Engineer: The target is bacterial serine acetyltransferase: MIDLFLQDVRRWVIPGQISTEPLRLRQILRLLLTHLPLRAMLWFRFGSWCKQRGIPFIPGYVQRRIYRRYGLEIVVGADIGGGLYIAHPVGTVIAPQRMGRNCSVIAAVTIGMRNEWKFPVIGDDVFIGAGARVLGGITVGDRAQIGANAVVIRDVPAGATVVGIPARVVKSGAELANSTVFD

The starting design is a 68-residue minibinder: SAPTPKEFAQIMFNFPVAQDEFVDSKSPKDREKLRRKMMAMLIAIFPDLSEEQKAKLYKLVKEVVDEH

Predicted complex (target, then binder):
Amino acid sequence: MIDLFLQDVRRWVIPGQISTEPLRLRQILRLLLTHLPLRAMLWFRFGSWCKQRGIPFIPGYVQRRIYRRYGLEIVVGADIGGGLYIAHPVGTVIAPQRMGRNCSVIAAVTIGMRNEWKFPVIGDDVFIGAGARVLGGITVGDRAQIGANAVVIRDVPAGATVVGIPARVVKSGAELANSTVFD
Amino acid sequence: SAPTPKEFAQIMFNFPVAQDEFVDSKSPKDREKLRRKMMAMLIAIFPDLSEEQKAKLYKLVKEVVDEH
């Protein structure tokens, strides 16, 4: 619980980035008072810890509380690595089969099933732009970048950028190396 | 010295509630409640603090809350 949450805190030292500096207790407390999405993550990590320990009632209550308080539908107990950055939680749904470390979810994103009881597998360091839909039993590879409003219904290769409806791979690695638009 | 599983869950539950309910209040009573609940959470996480260490920790909590 605490280690995963501290990784989440690192995303808020400079919002969206990954701080590598030692975290001080004063800083952790200040960031919690300042950033509503980080408080939502504290609830998520606490509720998921309770679920892992088999504590009844609390996981369900926490999930409903996150929904009520933050407009965020995140599955308490989902296998989500540390450092999840949710920039704007209102209207976001996070229900992966698994999600790696240091992912970014910008705003109004849907991660969930499509038309079967199958859920996305999302790797490490994935960026999911505002309004994107990541749907079904697909795999999104490490370091993939999902463009705003993209509808992703097929696997995304590691390091690829996808855009559009339905999402298609942007072909240029040189464009990715030279571009700061998506960072 | 260590809290029971039930006590720990209650402390952890109340800390996020306090943050959501009192963090932006200007009421001196609400701000004191926030300081106390934050301190209770920290004592539960670090159960073997001396009285001197607790006093230093409360000063930090007070400074952070008052600056917010």

What does the site look like?

Analyst: It is mostly helical. The target offers aromatic side chains, including Trp43, Phe46 and Trp49, and a stretch of leucines at 25, 29, 32 and 33, with arginines nearby. Binder helix 1 covers the aromatics, while helices 2 and 3 meet the region around target Leu29. All structures and binding effects here are model predictions, so experiments might show something different.

Engineer: The first candidate changes binder Glu21 to His, in helix 1, where the glutamate only grazes target Arg69. Is predicted binding stronger or weaker?

Analyst: Much stronger, and this becomes the incumbent, the design that further mutations build on. His21 has no steady target contact. Elsewhere, binder Met12 and Ile45 gain packing against target Met1 and Ile2, respectively, and binder Glu67 pairs with target Arg30. Binder Asp20 loses its salt bridge to target Arg39, and binder His68 its hydrogen bond to the target Leu33 backbone. The benefit seems indirect, perhaps from a shift in how the binder sits.

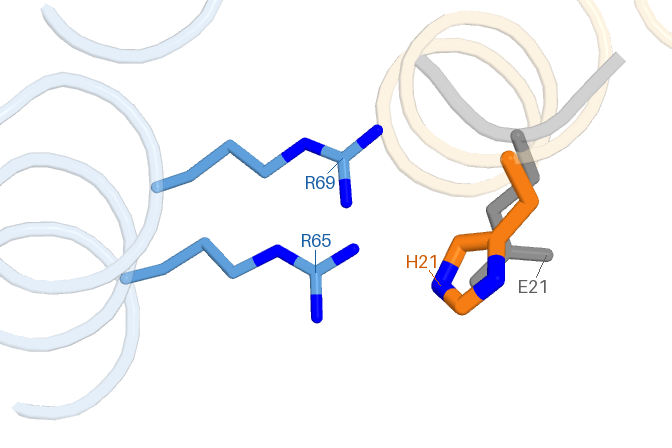
Binder Glu21 to His near target Arg65 and Arg69, with the old side chain gray, the new one orange and target residues blue. Only one of the repeated predictions is pictured each time, with dashes for its possible hydrogen bonds; the text counts only contacts that most of the models share.

Engineer: Binder Leu60, in helix 3, rests against target Arg26. What is the predicted verdict on Leu60 to Glu?

Analyst: Strongly detrimental, with no reliable bound arrangement. An acid beside an arginine sounds attractive, but leucine probably supplies a nonpolar fit against the arginine's carbon stem that glutamate cannot match.

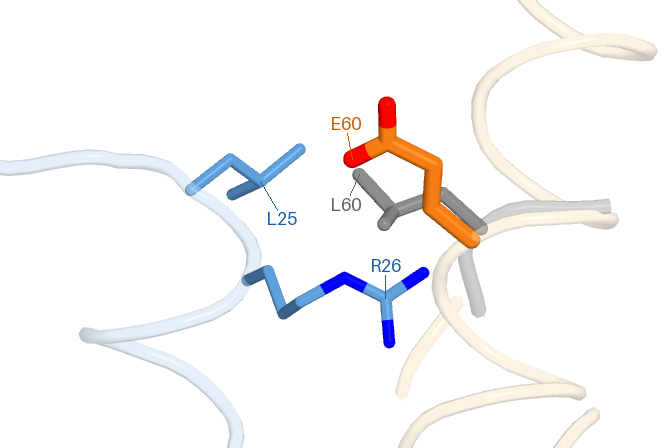
Binder Leu60 to Glu, with target Leu25 and Arg26.

Engineer: Binder Val65, also in helix 3, just brushes target Leu33. Is the Val65 to Phe candidate expected to bind less well than the incumbent?

Analyst: Yes, far less well, and its placement becomes uncertain. The ring may be too bulky here, even though valine makes so little contact.

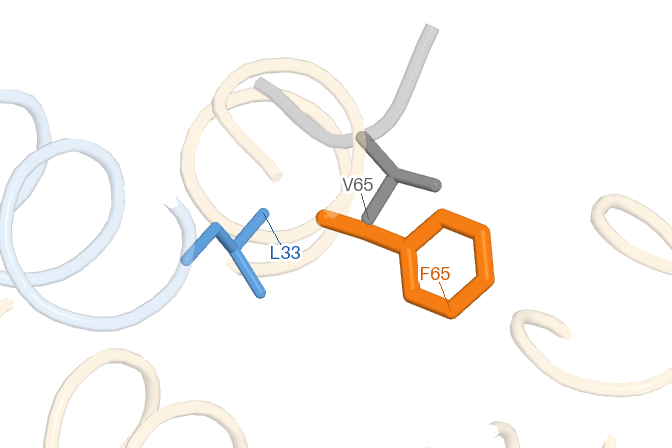
Binder Val65 to Phe, overlaid on the earlier design's pose beside target Leu33.

Engineer: Its neighbour Val64 nestles against target Arg26, Leu29 and Arg30. Pick the word for modelled binding after Val64 to Phe: stronger or weaker?

Analyst: Weaker, by a wide margin. No convincing complex emerges. Valine likely fits the space among those side chains, whereas phenylalanine could force the helices apart.

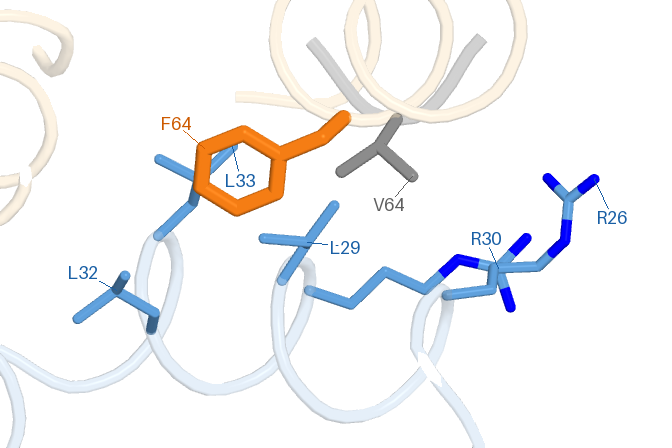
Binder Val64 to Phe, overlaid on the earlier pose among target Arg26, Leu29, Arg30, Leu32 and Leu33.

Engineer: In helix 1, binder Val23 lies against target Arg39. Verdict on Val23 to Phe?

Analyst: Very detrimental in the prediction. Phe23 keeps that contact and adds target Leu33, but binder Asp20 loses its hydrogen bond to target Trp43, and binder Met12 leaves target Met1. Accommodating the ring apparently costs more along the helix than it gains locally.

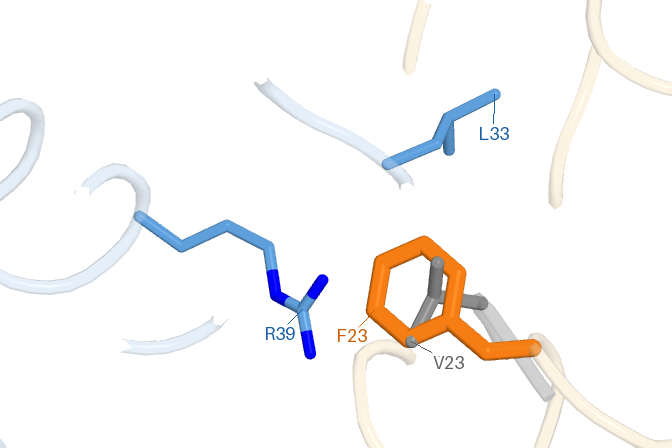
Binder Val23 to Phe, with target Leu33 and Arg39.

Engineer: Binder Ala9, in helix 1, lightly touches target Phe46, Trp49, Cys50, Ile55 and Ile58. Does Ala9 to Leu reduce predicted binding?

Analyst: Yes, greatly. Leu9 packs against target Phe46 and Ile58, and binder Phe8 and Met12 find new aromatic contacts. However, binder Phe13 loses target Trp43 and Phe46, and Met12 loses target Met1. A small residue here probably lets the helix lie close enough to seat Phe13.

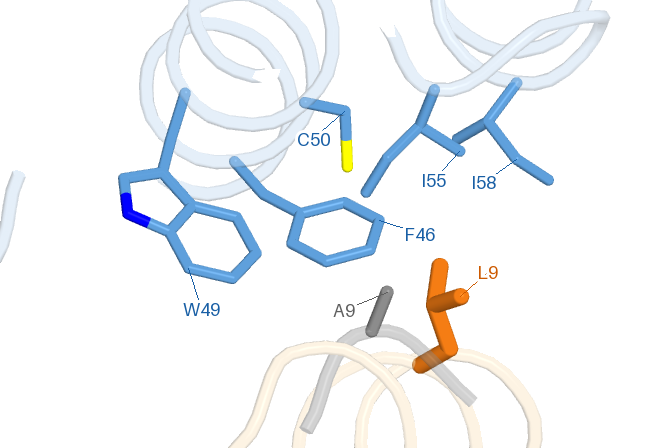
Binder Ala9 to Leu, with target Phe46, Trp49, Cys50, Ile55 and Ile58.

Engineer: Binder His68, in the loop at the chain's end, leans on target Leu33. Is computed binding stronger or weaker with His68 to Asn?

Analyst: Much weaker, and the binder has no dependable position on the target. Lost ring packing might contribute, but the contacts do not establish a cause.

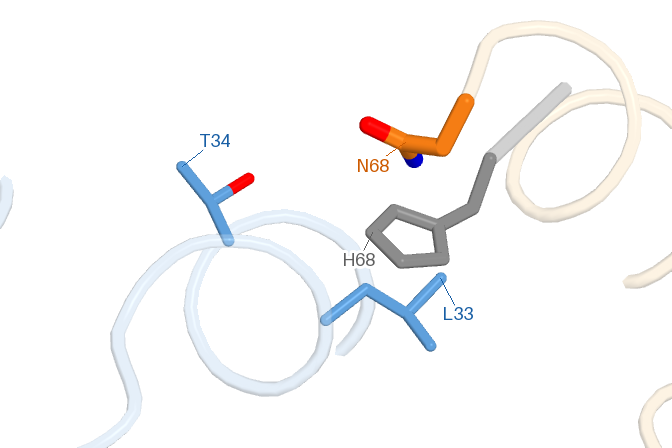
Binder His68 to Asn, with target Leu33 and Thr34.

Engineer: Back to binder Leu60, against target Arg26. What is the predicted verdict on Leu60 to Trp?

Analyst: Strongly detrimental, without a well-defined complex. Since glutamate also fares badly, this helix 3 position seems to need both nonpolar character and moderate size.

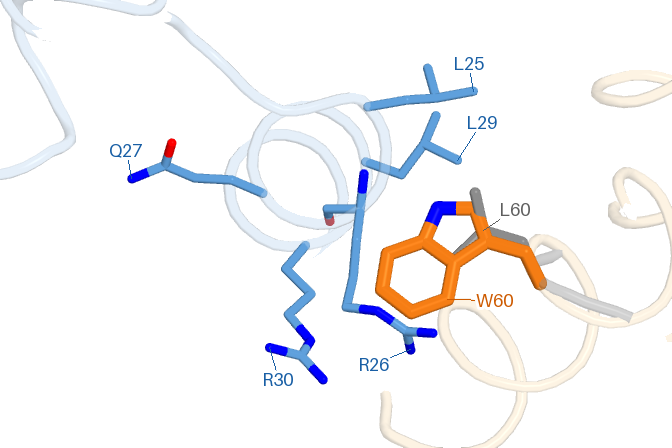
Binder Leu60 to Trp, overlaid on the earlier pose near target Leu25, Arg26, Leu29 and Arg30.

Engineer: Binder Gln10, in helix 1, makes no lasting target contact. Is the Gln10 to Lys candidate predicted to bind less well than the incumbent?

Analyst: Yes, far less well. Lys10 makes no lasting contact either. Binder His68 regains its hydrogen bond to the target Leu33 backbone, while binder Val64 loses target Arg26. These small changes do not explain so large a drop.

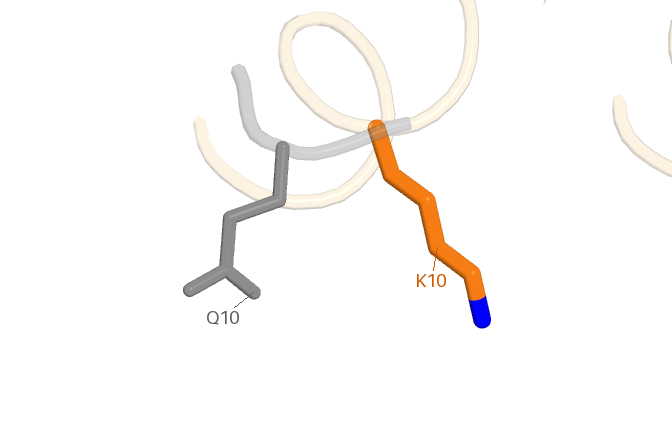
Binder Gln10 to Lys, with no target residue close enough to be drawn.

Engineer: Now binder His68 to Leu, replacing the terminal ring that meets target Leu33. Stronger or weaker?

Analyst: Predicted binding is much weaker, and no trustworthy placement appears. Offering a hydrophobic partner to a target leucine is evidently not enough in this design.

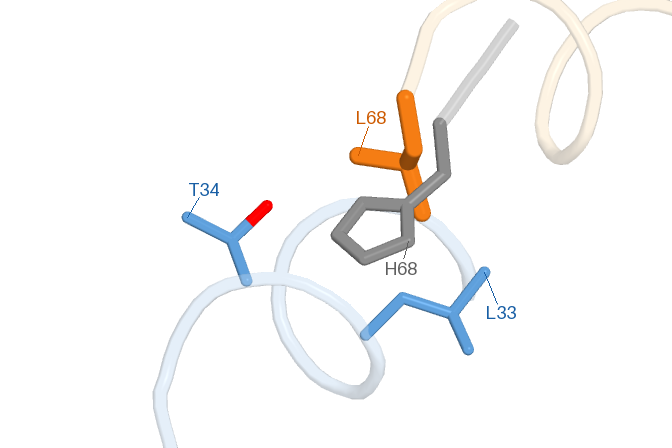
Binder His68 to Leu, with target Leu33 and Thr34.

Engineer: Binder Gln19, in helix 1, packs against target Arg39. Verdict on Gln19 to Trp?

Analyst: Highly detrimental to modelled binding, leaving the bound arrangement unresolved. The large, rigid indole probably cannot fit where the slimmer glutamine lies.

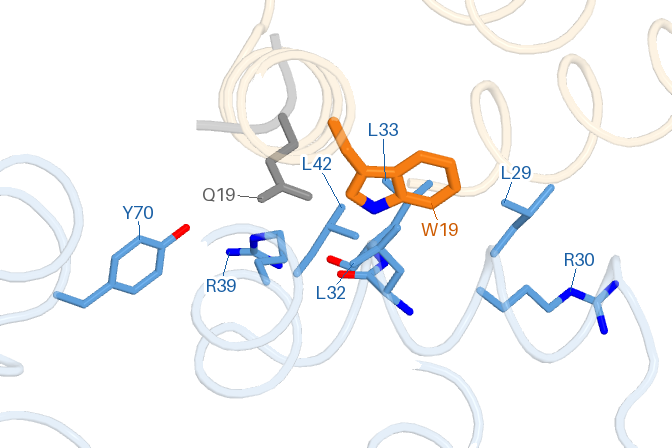
Binder Gln19 to Trp, overlaid on the earlier pose near target Leu32, Leu33, Arg39, Leu42 and Tyr70.

Engineer: Binder Pro5, at the start of helix 1, touches target Arg53. Does Pro5 to Tyr lower expected binding?

Analyst: Yes, sharply, and the binder cannot be placed with confidence. Proline is compact and suits the first turn of a helix, so tyrosine may disturb either the local shape or the fit against the target.

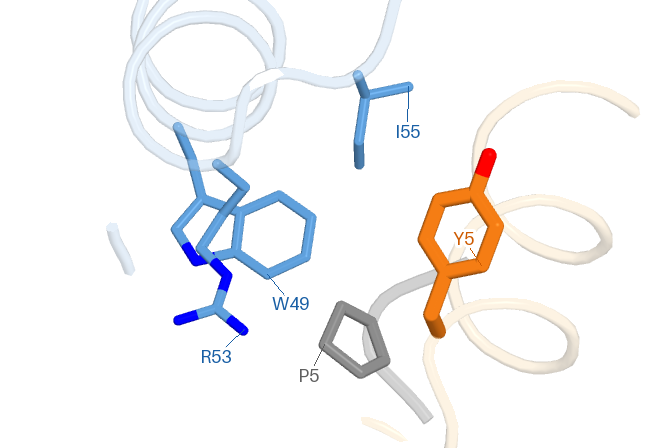
Binder Pro5 to Tyr, overlaid on the earlier pose near target Trp49, Arg53 and Ile55.

Engineer: Binder Pro16 sits midway along helix 1, against target Trp43. Is predicted binding stronger or weaker with Pro16 to Leu?

Analyst: Stronger, so Leu16 joins His21 in the incumbent. It reaches target Leu42 and Phe46 as well as Trp43, although binder Phe15 gives up target Leu42. Leucine likely fills this hydrophobic patch more fully. It also restores the backbone hydrogen bond donor that proline lacks, which may steady the helix.

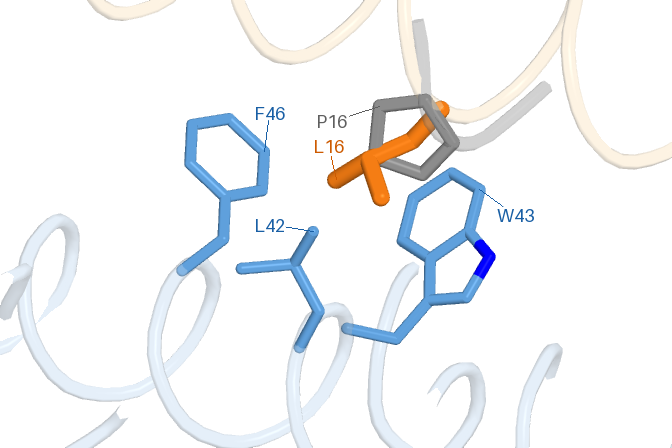
Binder Pro16 to Leu, with target Leu42, Trp43 and Phe46.

Engineer: With binder Leu16 now on target Leu42, Trp43 and Phe46, what is the computed verdict on Leu16 to Gly?

Analyst: Severely detrimental. Gly16 only skims target Trp43. Binder Phe15 recovers target Leu42, and binder Asp20 gains a hydrogen bond to target Tyr70 but stops packing against Trp43. Removing proline is apparently insufficient: side-chain bulk probably matters, and glycine's flexibility may also loosen the helix.

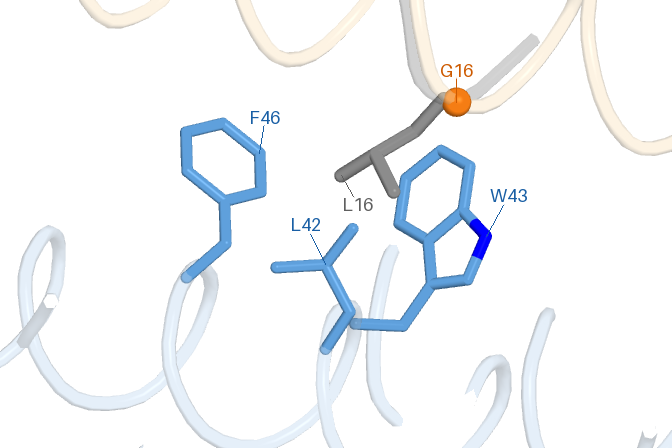
Binder Leu16 to Gly, with target Leu42, Trp43 and Phe46.

Engineer: Binder Lys59, in helix 3, has no regular partner on the target. Is the Lys59 to Glu candidate predicted to bind less well than the incumbent?

Analyst: No, about as well, and Lys59 stays. Glu59 finds no partner either, which may be why reversing the charge matters so little.

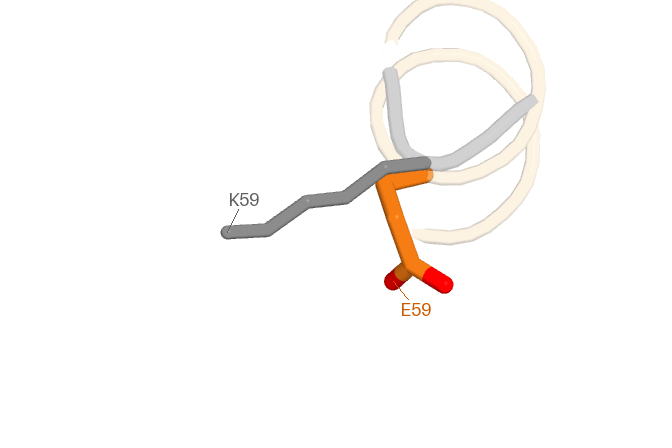
Binder Lys59 to Glu, with no target residue near enough to be drawn.

Engineer: Binder Leu34, in helix 2, makes glancing contact with target Leu33. Stronger or weaker with Leu34 to Trp?

Analyst: Much weaker, as modelled. Trp34 has no steady hold on the target. Binder Phe22 and Leu60 gain contacts, but binder Gln19, Met38 and Leu42 lose target Leu33, Leu29 and Leu25, respectively. The added bulk may shift helix 2 away from the target's leucines.

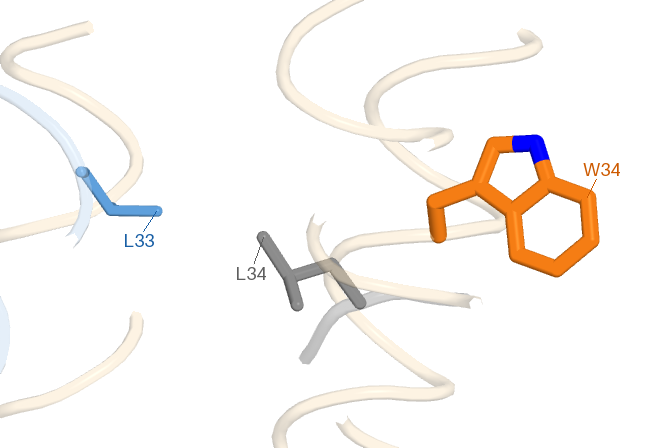
Binder Leu34 to Trp, with target Leu33.

Engineer: In the incumbent, binder Gln19 now meets target Leu32, Leu33 and Arg39. Predicted verdict on Gln19 to Leu?

Analyst: Neutral, so Gln19 stays. Leu19 keeps the same partners, while binder Phe22 gains target Leu33 and binder His68 loses a hydrogen bond to target Thr34. Taken with the tryptophan result, this suggests that size matters more than polarity here.

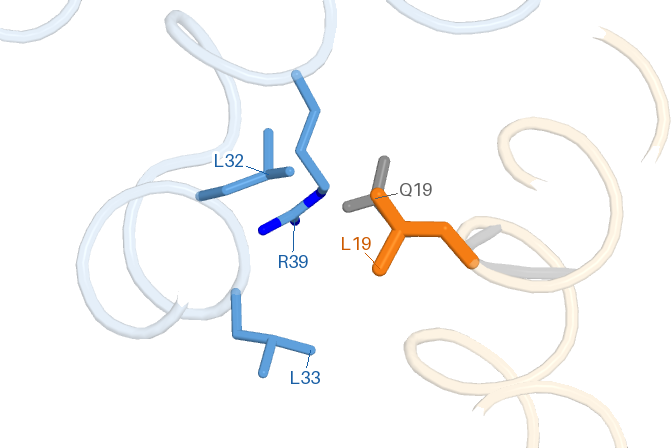
Binder Gln19 to Leu, with target Leu32, Leu33 and Arg39.

Engineer: Binder His68 currently rests on target Arg30 and Leu33 and hydrogen bonds to Thr34. Is the His68 to Asp candidate expected to bind less well?

Analyst: No, about equally well, and the incumbent is unchanged. Asp68 merely brushes target Leu33. Binder Leu60 and Glu67 gain packing against target Leu25 and Arg30, while binder Gln19 and Leu42 lose target Leu33 and Leu25. Histidine's contacts thus seem dispensable here. A negative charge may suit the nearby arginines, or Leu16, absent from the Asn68 and Leu68 candidates, may make the design more tolerant.

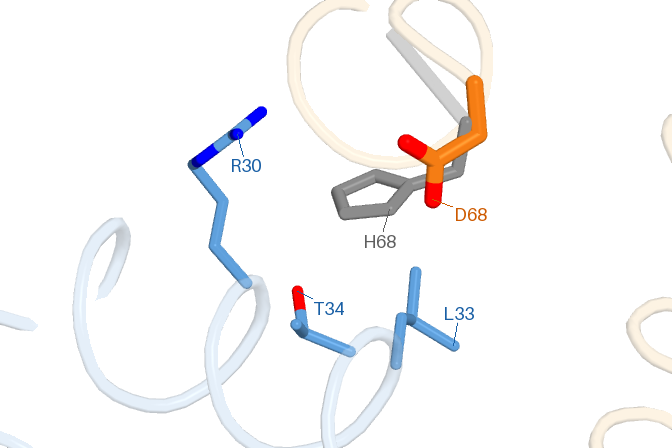
Binder His68 to Asp, with target Arg30, Leu33 and Thr34.

Engineer: Which design comes out best overall?

Analyst: The one carrying Glu21 to His and Pro16 to Leu. It is predicted to bind far better than the starting design, with a confidently modelled interface. Its sequence is: SAPTPKEFAQIMFNFLVAQDHFVDSKSPKDREKLRRKMMAMLIAIFPDLSEEQKAKLYKLVKEVVDEH

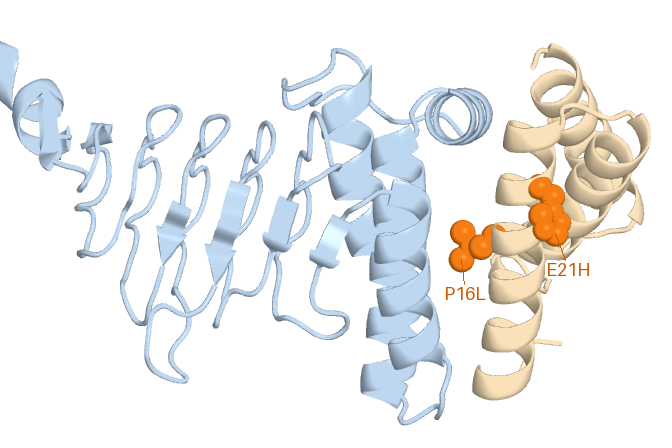
The whole final complex, with the target pale blue, the binder pale orange and the side chains changed by Glu21 to His and Pro16 to Leu as orange spheres.

Engineer: So what does this target want from a binder?

Analyst: The predictions favor a hydrophobic helix face, with binder Phe8, Met12, Phe13, Leu16 and Val17 covering target Trp43, Phe46 and Trp49. Leucine does best of the residues tried at 16, while compact Pro5, Ala9 and Val23 are preferred over larger replacements. Position 19 accepts a medium-sized glutamine or leucine. Histidine is favored over glutamate at 21, despite having no steady contact.

On the other helices, binder Met38, Leu42 and Ile45 provide nonpolar cover for target Leu29, Leu25 and Ile2, and modest aliphatic side chains at binder 60 and 64 fit around target Arg26. Acids complete the modelled interface: binder Asp20 pairs with target Arg65 and Arg69 and hydrogen bonds to Trp43, while binder Asp24, Glu63 and Glu67 pair with target Arg69, Arg26 and Arg30, respectively.

The predictions disfavor large aromatics at binder 5, 19, 23, 34, 60, 64 and 65, along with leucine at 9, lysine at 10, glycine at 16 and glutamate at 60. At 68, aspartate is tolerated alongside Leu16, whereas asparagine and leucine fare badly alongside Pro16. Extra bulk looks useful only where it fills space without dislodging the key contacts around it.